The target is the DUF4352 domain-containing protein from Propionicimonas paludicola. Every structure and outcome below comes from computation: a gain or loss in binding is a forecast, and none has been measured.

Target sequence: MVPGKKMTTAAPIGLGETSPANPVAVSLTKLVRLQVEGKGPGEISGPAVAVTVRIRNQATSPLDLDHVIVNLLDATGQLATPMTADPAAPFHGQLAAGADQSAVYVFSVTKDALRPVQISVTYNVEEPTVLFKGNL

Starting binder, the first incumbent: MEKGFKDLTLEDLKELGLELKESHPQYSDEQINKIVQIALYSPAVQLELLKKKKPKKPEDVYEIYESYSKKDKEKVIELAAISILQWSQINQ

Predicted complex (target, then binder):
């Protein structure tokens, strides 16, 4: 079986829009350009974007948040390196049916590579990836 | 004999990178190598696996990956493969 042959990506929505609940809704509630300081060995201080992602589970069963992947693509289409620096606080654990949770992802990227920026959120490989696109 | 995400190896991920180089000639080999390296690094960051070792260079992600437990390797490789395939769909 070739991995990903059933994976799809939804058409881009604006950075401030919410994906249709089908049955999970995703939105970006905060996008901040900032300077991050390295917290540990080998982590490089520099310009970054902190992305606050909200997931609302309108399904009837729990969602495994350990399988959520959030990526940032810069204006050239390159993946931005994720950071462990504050305020990074990624999703983990289970999200109960009917509940919502927010998490923060920090990506190393310069401000001149954010026009456009794309942010992808995959919460289930069997569902279309949610894609946000816009200028930051 | 088909492979699921859980049966993937680091070599399979590197082979996927070679396929991306062929299908995305608008990107240099270095740019594609970065996609694979970041895709492998991202799950480790997001699952908070990087307590003692962080890469000094992009290529260090492979050595760090090999240091994970069997269960962590399986999770990381699955999420890395998903990221690469997703990237490919976005950047067709």

## Variant 1: positions 45, 79 and 83

This variant combines Val45→Ala in helix 2 with Leu79→Phe and Ser83→Asp in helix 4. It underperforms the incumbent by a wide margin in silico, so none of the changes is kept. In the incumbent, Val45 packs against the target's Pro82 and Thr84, Leu79 covers His67 and Ile69, and Ser83 hydrogen-bonds to Asn71. The variant's modelled pose is too uncertain to show what replaces those contacts, and the loss can't be assigned to any one change.

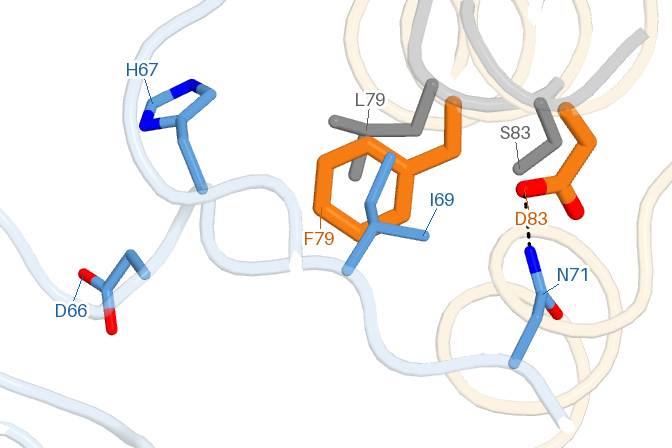
Leu79→Phe and Ser83→Asp near the target's Asp66, His67, Ile69 and Asn71, with old side chains in gray, new ones in orange and target residues in blue. Here and below, any dashes link polar atoms that lie close in one sampled model; the description keeps to bonds found in a majority of the models.

## Variant 2: positions 34 and 89

Here the changes are Lys34→Tyr in helix 2 and Gln89→Phe in helix 4. Together they are predicted to be harmful, and the incumbent stays. Tyr34 still packs on the target's Gln78 and adds a hydrogen bond to Thr81. Gln89 had hydrogen bonds to the backbone of Met7 and to Thr9, plus packing on Thr8; Phe89 keeps only a slight touch on Thr9. A likely reason is that phenylalanine's nonpolar side chain can't replace glutamine's hydrogen bonds.

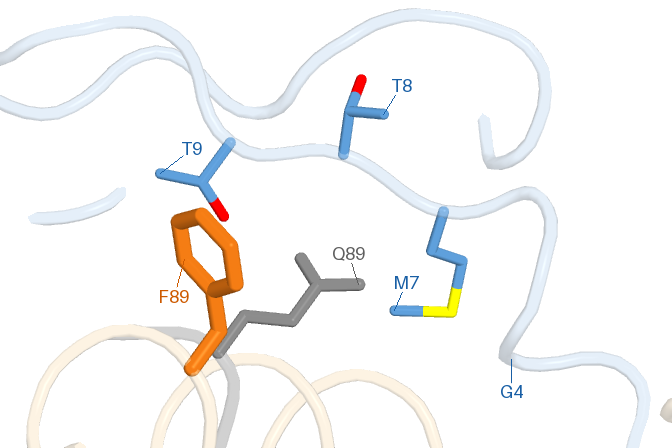
Gln89→Phe beside the target's Gly4, Met7, Thr8 and Thr9.

## Variant 3: positions 4, 38 and 45

The trio is Gly4→Glu in the N-terminal loop, with Ile38→Pro and Val45→Ile in helix 2. It is predicted to be severely harmful, and the incumbent is unchanged. Ile38 packed on the target's Leu79, while Pro38 only grazes Leu79 through Pro82. Ile45 keeps Thr84 but loses Pro82, and Glu4 makes slight contact with Pro3. New contacts from Leu49, Leu50 and Lys75 don't rescue the design. Proline tends to disrupt helices, which may be part of the trouble.

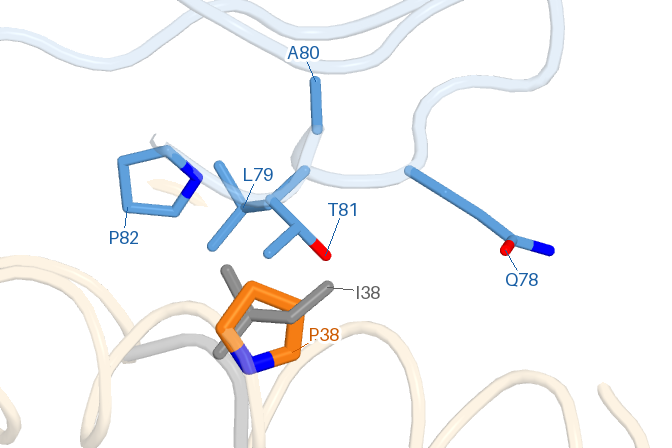
Ile38→Pro by the target's Gln78, Leu79, Ala80, Thr81 and Pro82.

## Variant 4: positions 45 and 46

Val45→Ile returns, now paired with its helix 2 neighbor Gln46→Lys. The pair falls far behind the incumbent in silico and is dropped. Ile45 holds both of valine's contacts, Pro82 and Thr84. Gln46 gives up a hydrogen bond to the backbone of Val70 and packing on Tyr105; Lys46 instead hydrogen-bonds to the backbone of Leu65, Val68 and Phe91 and packs on Asp66. Elsewhere, the binder's Leu8 and Ile35 lose their packing. Perhaps the new polar contacts don't repay the cost of placing lysine's charge here.

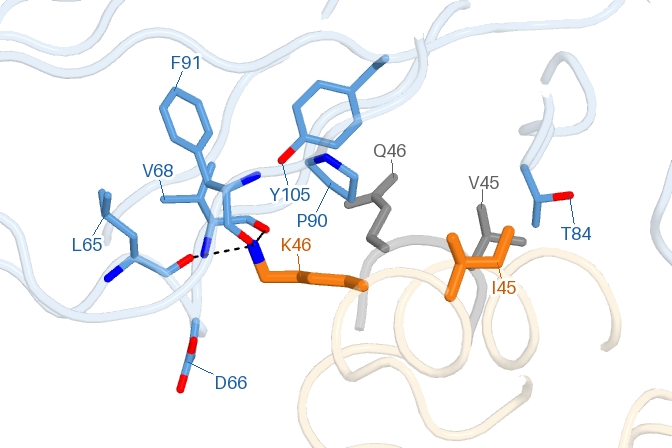
Gln46→Lys and Val45→Ile among the target's Leu65, Asp66, Val68, Thr84, Pro90, Phe91 and Tyr105.

## Variant 5: positions 45 and 48

Two methionines enter helix 2: Val45→Met and Glu48→Met. The pair is predicted to be harmless, roughly level with the incumbent, which is retained. Met45 keeps Thr84 but not Pro82, and Met48 loses glutamate's faint touch on Pro90. Nearby, Gln46 gains Pro90, Leu49 gains Thr84 and Leu50 gains His92. Methionine is nonpolar like valine, which may be why position 45 tolerates it.

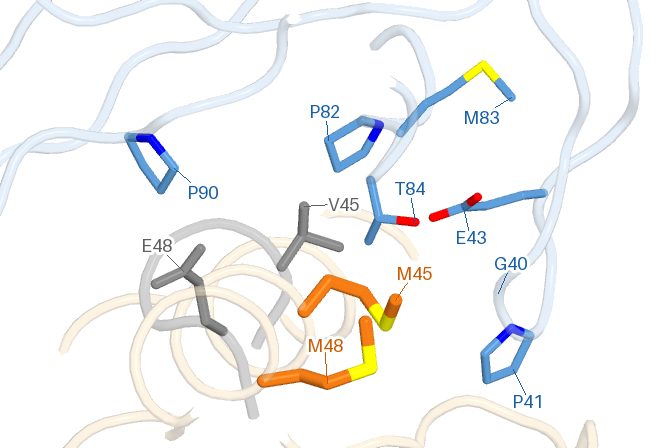
Val45→Met and Glu48→Met near the target's Gly40, Pro41, Glu43, Pro82, Met83, Thr84 and Pro90.

## Variant 6: positions 35 and 48

Both changes again lie in helix 2: Ile35→Pro and Glu48→Gln. This variant underperforms badly in silico, leaving the incumbent in place. Ile35 packed on the target's Gln78 and Leu79; Pro35 has only marginal contact with either. Gln48 doesn't reach the target at all. The binder's Asn91 gains a hydrogen bond to the backbone of Gly77, but Glu2 and Gln89 lose packing. As at position 38, proline's poor fit within a helix may contribute.

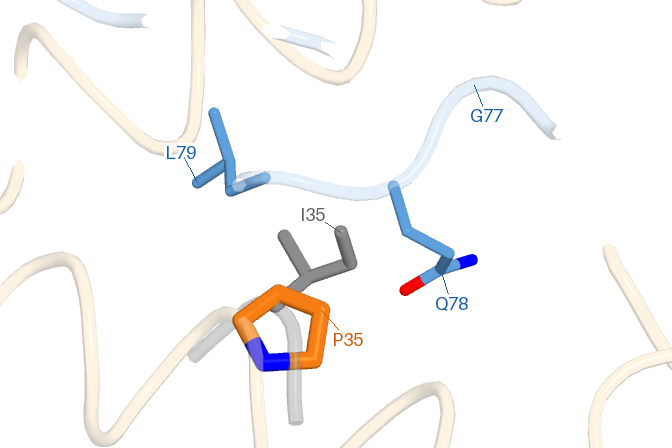
Ile35→Pro facing the target's Gly77, Gln78 and Leu79.

## Variant 7: positions 4, 68 and 85

Gly4→Asp and Tyr68→Lys alter loops, while Leu85→Asn alters helix 4. The combination is predicted to be strongly harmful, and none of it is carried forward. Positions 4 and 68 have no steady contact with the target before or after. Asn85 still packs on Met7, as leucine did, but the whole pose shifts and the N-terminal contacts of Glu2, Phe5 and Leu8 with Met1 and Pro3 disappear. A polar asparagine may simply be a poorer partner for greasy Met7.

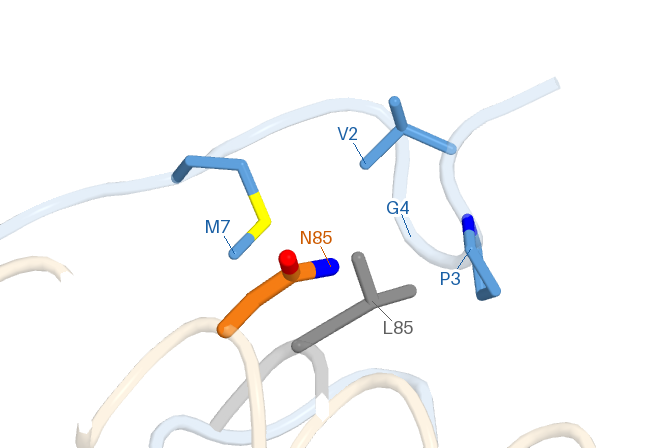
Leu85→Asn next to the target's Val2, Pro3, Gly4 and Met7.

## Variant 8: positions 79, 86 and 87

Three helix 4 residues change: Leu79→Met, Gln86→Ala and Trp87→Leu. The variant underperforms the incumbent in silico and is set aside. Met79 keeps His67 but trades Ile69 for a stretch from Thr122 to Val125. Ala86 loses glutamine's hydrogen bonds to Ser120, Thr122 and Thr129. Leu87 keeps Leu73 but loses the target's Leu79 and the hydrogen bond to the backbone of Gly77. Leucine can't make that bond, a plausible contributor, though the pose also shifts.

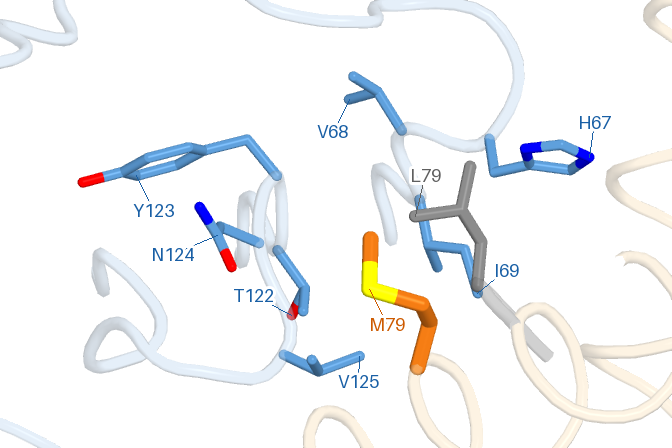
Leu79→Met with the old binder laid onto the new pose, near the target's His67, Val68, Ile69, Thr122, Tyr123, Asn124 and Val125.

## Variant 9: positions 38, 82 and 89

Ile38→Gln sits in helix 2; Ile82→Trp and Gln89→Ser sit in helix 4. In silico, the three together do far worse than the incumbent, which stays. Gln38 swaps packing on the target's Leu79 for a hydrogen bond to Thr81. Trp82 reaches more residues, including His67 and Asn124, but leaves Ile69. Ser89 keeps the bond to Thr9 while losing Met7 and Thr8, perhaps because serine is too short to span them all.

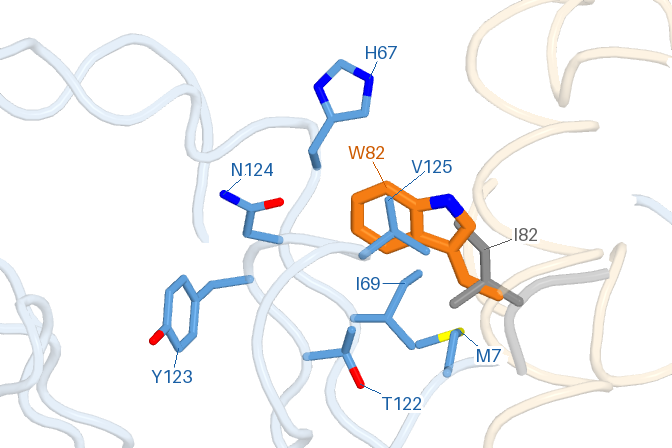
Ile82→Trp around the target's Met7, His67, Ile69, Thr122, Tyr123, Asn124 and Val125.

## Variant 10: positions 34, 46 and 86

Lys34→Ala and Gln46→Arg fall in helix 2, Gln86→His in helix 4. Their combined effect is predicted to be very harmful, and the incumbent holds. Ala34 loses Gln78, and Arg46 loses both the backbone of Val70 and Tyr105 without finding a new partner. His86 hydrogen-bonds to Thr9 and packs on Thr129, but misses Ser120 and Thr122. Arginine's bulk and charge may suit position 46 poorly.

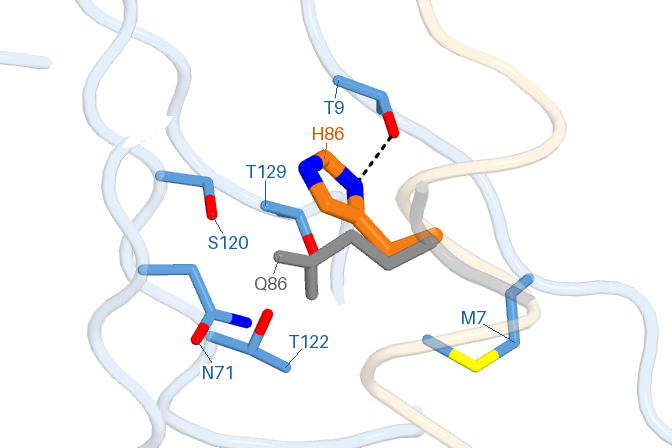
Gln86→His among the target's Met7, Thr9, Asn71, Ser120, Thr122 and Thr129.

## Variant 11: positions 41 and 86

This variant pairs Tyr41→Glu in helix 2 with Gln86→Thr in helix 4. It outperforms the incumbent in silico and becomes the new one, carrying both changes forward. On paper it gives contacts away: Glu41 only skims Thr81 and Pro82, where tyrosine packed, and Thr86 lacks glutamine's hydrogen bonds to Ser120, Thr122 and Thr129. Lys54 packs on Glu43 and Gln89 on Thr9, modest gains set against the loss of Glu2's packing on Met1. The contacts don't explain the improvement.

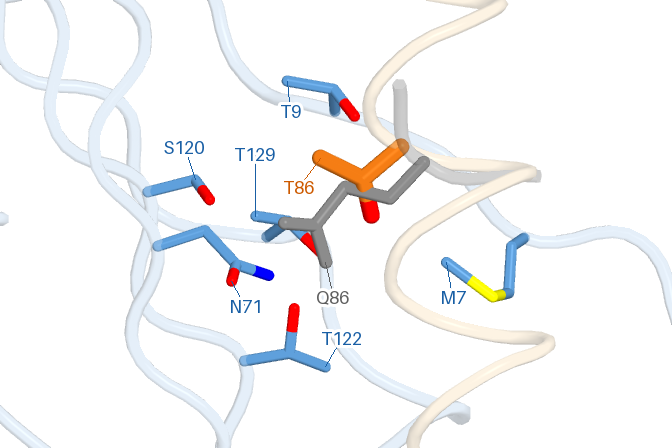
Gln86→Thr near the target's Met7, Thr9, Asn71, Ser120, Thr122 and Thr129.

## Variant 12: positions 2, 3 and 42

Glu2→Tyr and Lys3→Ile change the N-terminal loop, and Ser42→Ile changes helix 2. The trio is predicted to be helpful, and all three join the incumbent. Tyr2 packs on Gly4, Lys5 and Lys6, where glutamate had only faint contacts; Ile3 barely meets Lys5. Ile42 exchanges serine's hydrogen bond to Asn71 for packing on Ile69 and Leu79, and keeps Pro82. The pose shifts, bringing Leu49 onto Thr84, Ala88 and Pro90. Added nonpolar contact at position 42 may help, but the three changes aren't separated.

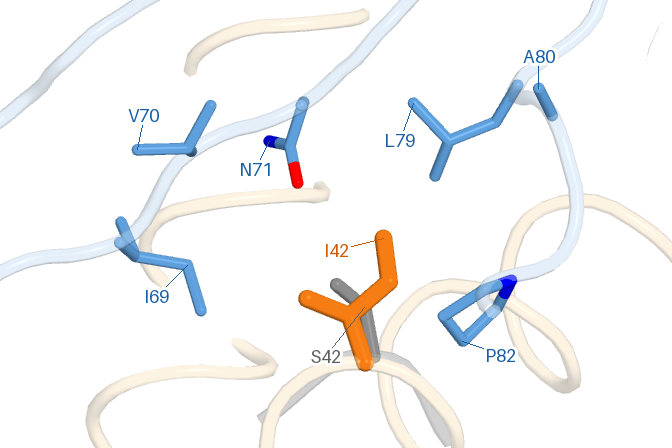
Ser42→Ile against the target's Ile69, Val70, Asn71, Leu79, Ala80 and Pro82.

## Variant 13: positions 6 and 58

Both changes, Lys6→Gln and Pro58→Gly, are in loops. The pair is predicted to be harmful, and the incumbent remains. Position 6 has no steady contact either way, and Pro58 gives up only a light touch on Gly42. Gln46 even gains a hydrogen bond to the backbone of Val68, and Lys75 packs on Asp66. Contacts don't account for the drop; glycine's greater flexibility might.

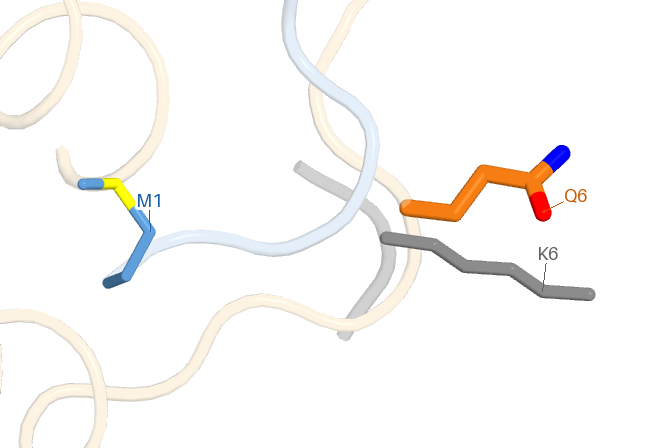
Lys6→Gln near the target's Met1.

## Variant 14: positions 35 and 82

Lysine replaces isoleucine twice: Ile35→Lys in helix 2 and Ile82→Lys in helix 4. The variant trails far behind the incumbent in silico and is discarded. Lys35 loses the target's Gln78 and Leu79 outright. Lys82 keeps Thr122 and Val125 and hydrogen-bonds to the backbone of Val125 and Glu127, but leaves Met7 and Ile69. The pose shifts, and Tyr2 and Ile42 lose packing too. Charged side chains are probably a poor match for these largely nonpolar surroundings.

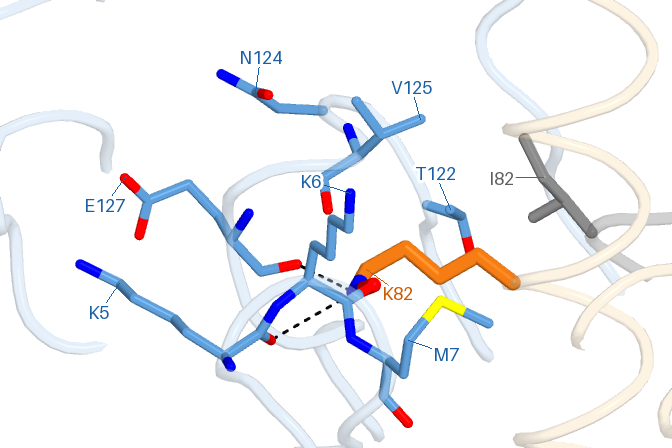
Ile82→Lys by the target's Lys5, Lys6, Met7, Thr122, Asn124, Val125 and Glu127.

## Variant 15: positions 42 and 50

Helix 2 takes both changes, Ile42→Gln and Leu50→Lys. They are predicted to be badly harmful together, so the incumbent keeps its isoleucine and leucine. Gln42 hydrogen-bonds to Asn71 but drops Ile69, Leu79 and Pro82. Lys50 loses Pro90 and His92. As the pose shifts, Tyr2 loses all its packing, while the binder's Pro43 and Ala44 find new partners. One polar bond may not offset so much lost nonpolar contact.

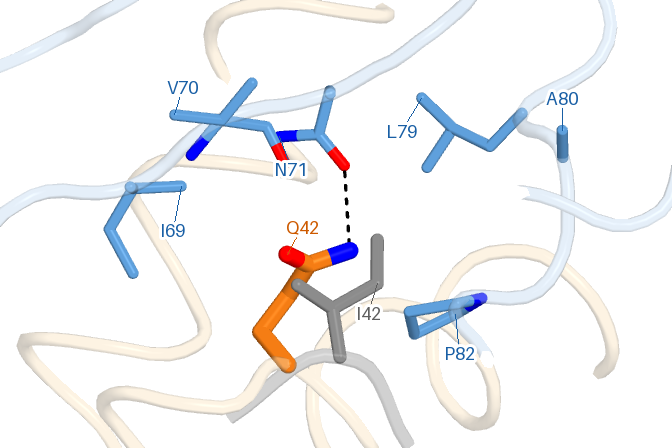
Ile42→Gln near the target's Ile69, Val70, Asn71, Leu79, Ala80 and Pro82.

## Variant 16: positions 39 and 79

Ala39→Glu in helix 2 joins Leu79→Phe in helix 4. The outcome is a large predicted loss, and neither change is adopted. Glu39 packs on the target's Leu79, which alanine hardly met. Phe79 stays on Ile69 but loses His67, and the binder's Ile35, Ile42 and Ile82 each lose a contact. Phenylalanine's larger, rigid ring may fit less well than leucine, though Glu39 could share the blame.

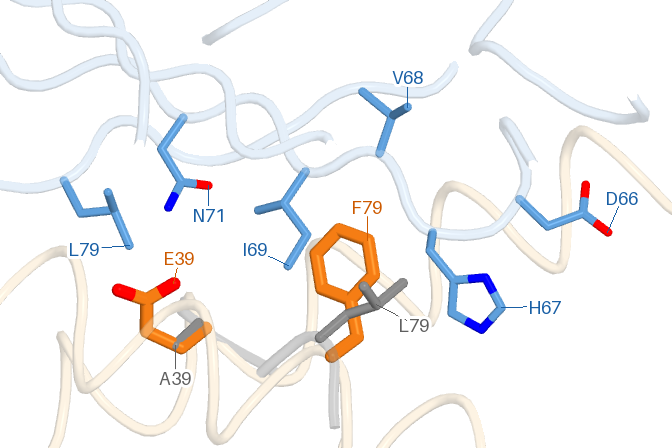
Leu79→Phe and Ala39→Glu by the target's Asp66, His67, Val68, Ile69, Asn71 and Leu79.

## Variant 17: positions 46 and 89

Aromatic residues replace two glutamines: Gln46→Phe in helix 2 and Gln89→Tyr in helix 4. This variant underperforms heavily in silico, and the incumbent stands. Phe46 loses Pro90 and Tyr105 and finds no steady contact. Tyr89 still hydrogen-bonds to the backbone of Thr9 and packs on it, but loses Met7 and Thr8. Tyrosine's bulky ring may be unable to reproduce glutamine's set of contacts.

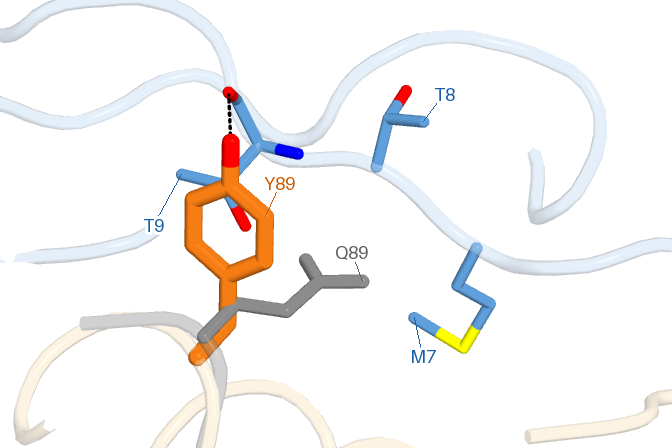
Gln89→Tyr beside the target's Met7, Thr8 and Thr9.

## Variant 18: positions 42, 85 and 90

Ile42→Thr lies in helix 2, with Leu85→His and Ile90→Tyr in helix 4. The three are predicted to be very harmful in combination, and the incumbent is kept. Thr42 barely meets Ile69 and Pro82 and loses Leu79. His85 still packs on Met7. Tyr90 stays on Leu73 and adds Gly77 and Gln118, but loses Leu131. The pose shifts as well. Smaller, more polar threonine probably covers the nonpolar patch less fully than isoleucine.

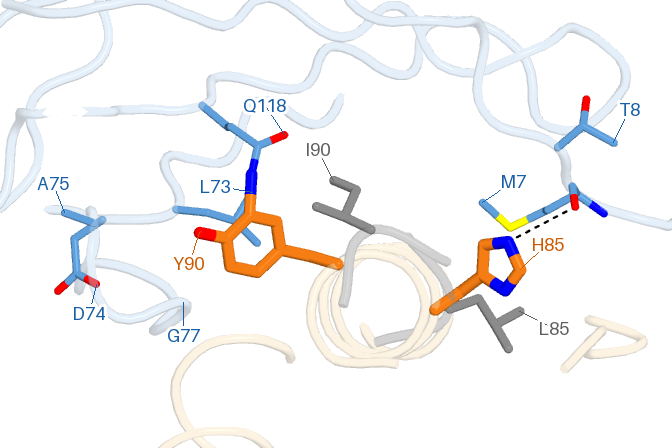
Ile90→Tyr and Leu85→His among the target's Met7, Thr8, Leu73, Asp74, Ala75, Gly77 and Gln118.

## What this target wants from a binder

The overall best is the variant 12 design, with Glu2→Tyr, Lys3→Ile, Tyr41→Glu, Ser42→Ile and Gln86→Thr. It is predicted to bind far better than the start.

Final design: MYIGFKDLTLEDLKELGLELKESHPQYSDEQINKIVQIALEIPAVQLELLKKKKPKKPEDVYEIYESYSKKDKEKVIELAAISILTWSQINQ

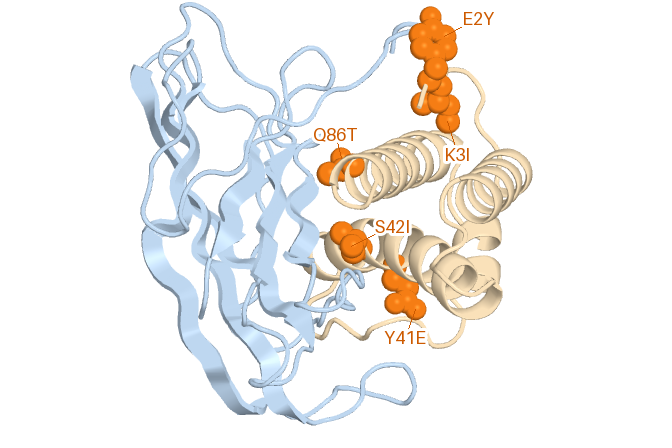
The whole final complex, with the target in pale blue, the binder in pale orange and the side chains that differ from the start as orange spheres.

The predictions favor a nonpolar face on helix 2. Ile35, Ile38 and Ile42 meet the target's Leu79 and its neighbors, and Leu49 and Leu50 cover the Pro90 region. Proline or polar replacements at 35, 38 or 42 appear only in losing variants, though always with other changes. Position 45 seems to accept valine or methionine; isoleucine's record is clouded by its partners.

On helix 4, the favored pattern is leucine at 79 and 85, isoleucine at 82 and 90, and tryptophan at 87, facing Met7, Ile69, Leu73 and Val125. Larger aromatics at 79, 82 and 90 never come out ahead, even when they gain contacts.

Two glutamines look worth keeping. At 89, phenylalanine, serine and tyrosine each lose part of a hydrogen-bonding network with Met7 and Thr9; at 46, lysine, arginine and phenylalanine all sit in heavily losing variants. Position 86 is more forgiving, since threonine is part of a winning pair despite losing hydrogen bonds.

At the N-terminus, Tyr2 packs on Gly4, Lys5 and Lys6, but its share of the gain is untested, as is that of Glu41. More contacts alone don't guarantee a better prediction: what the favored designs keep is nonpolar side chains on the nonpolar patches and glutamine at 46 and 89.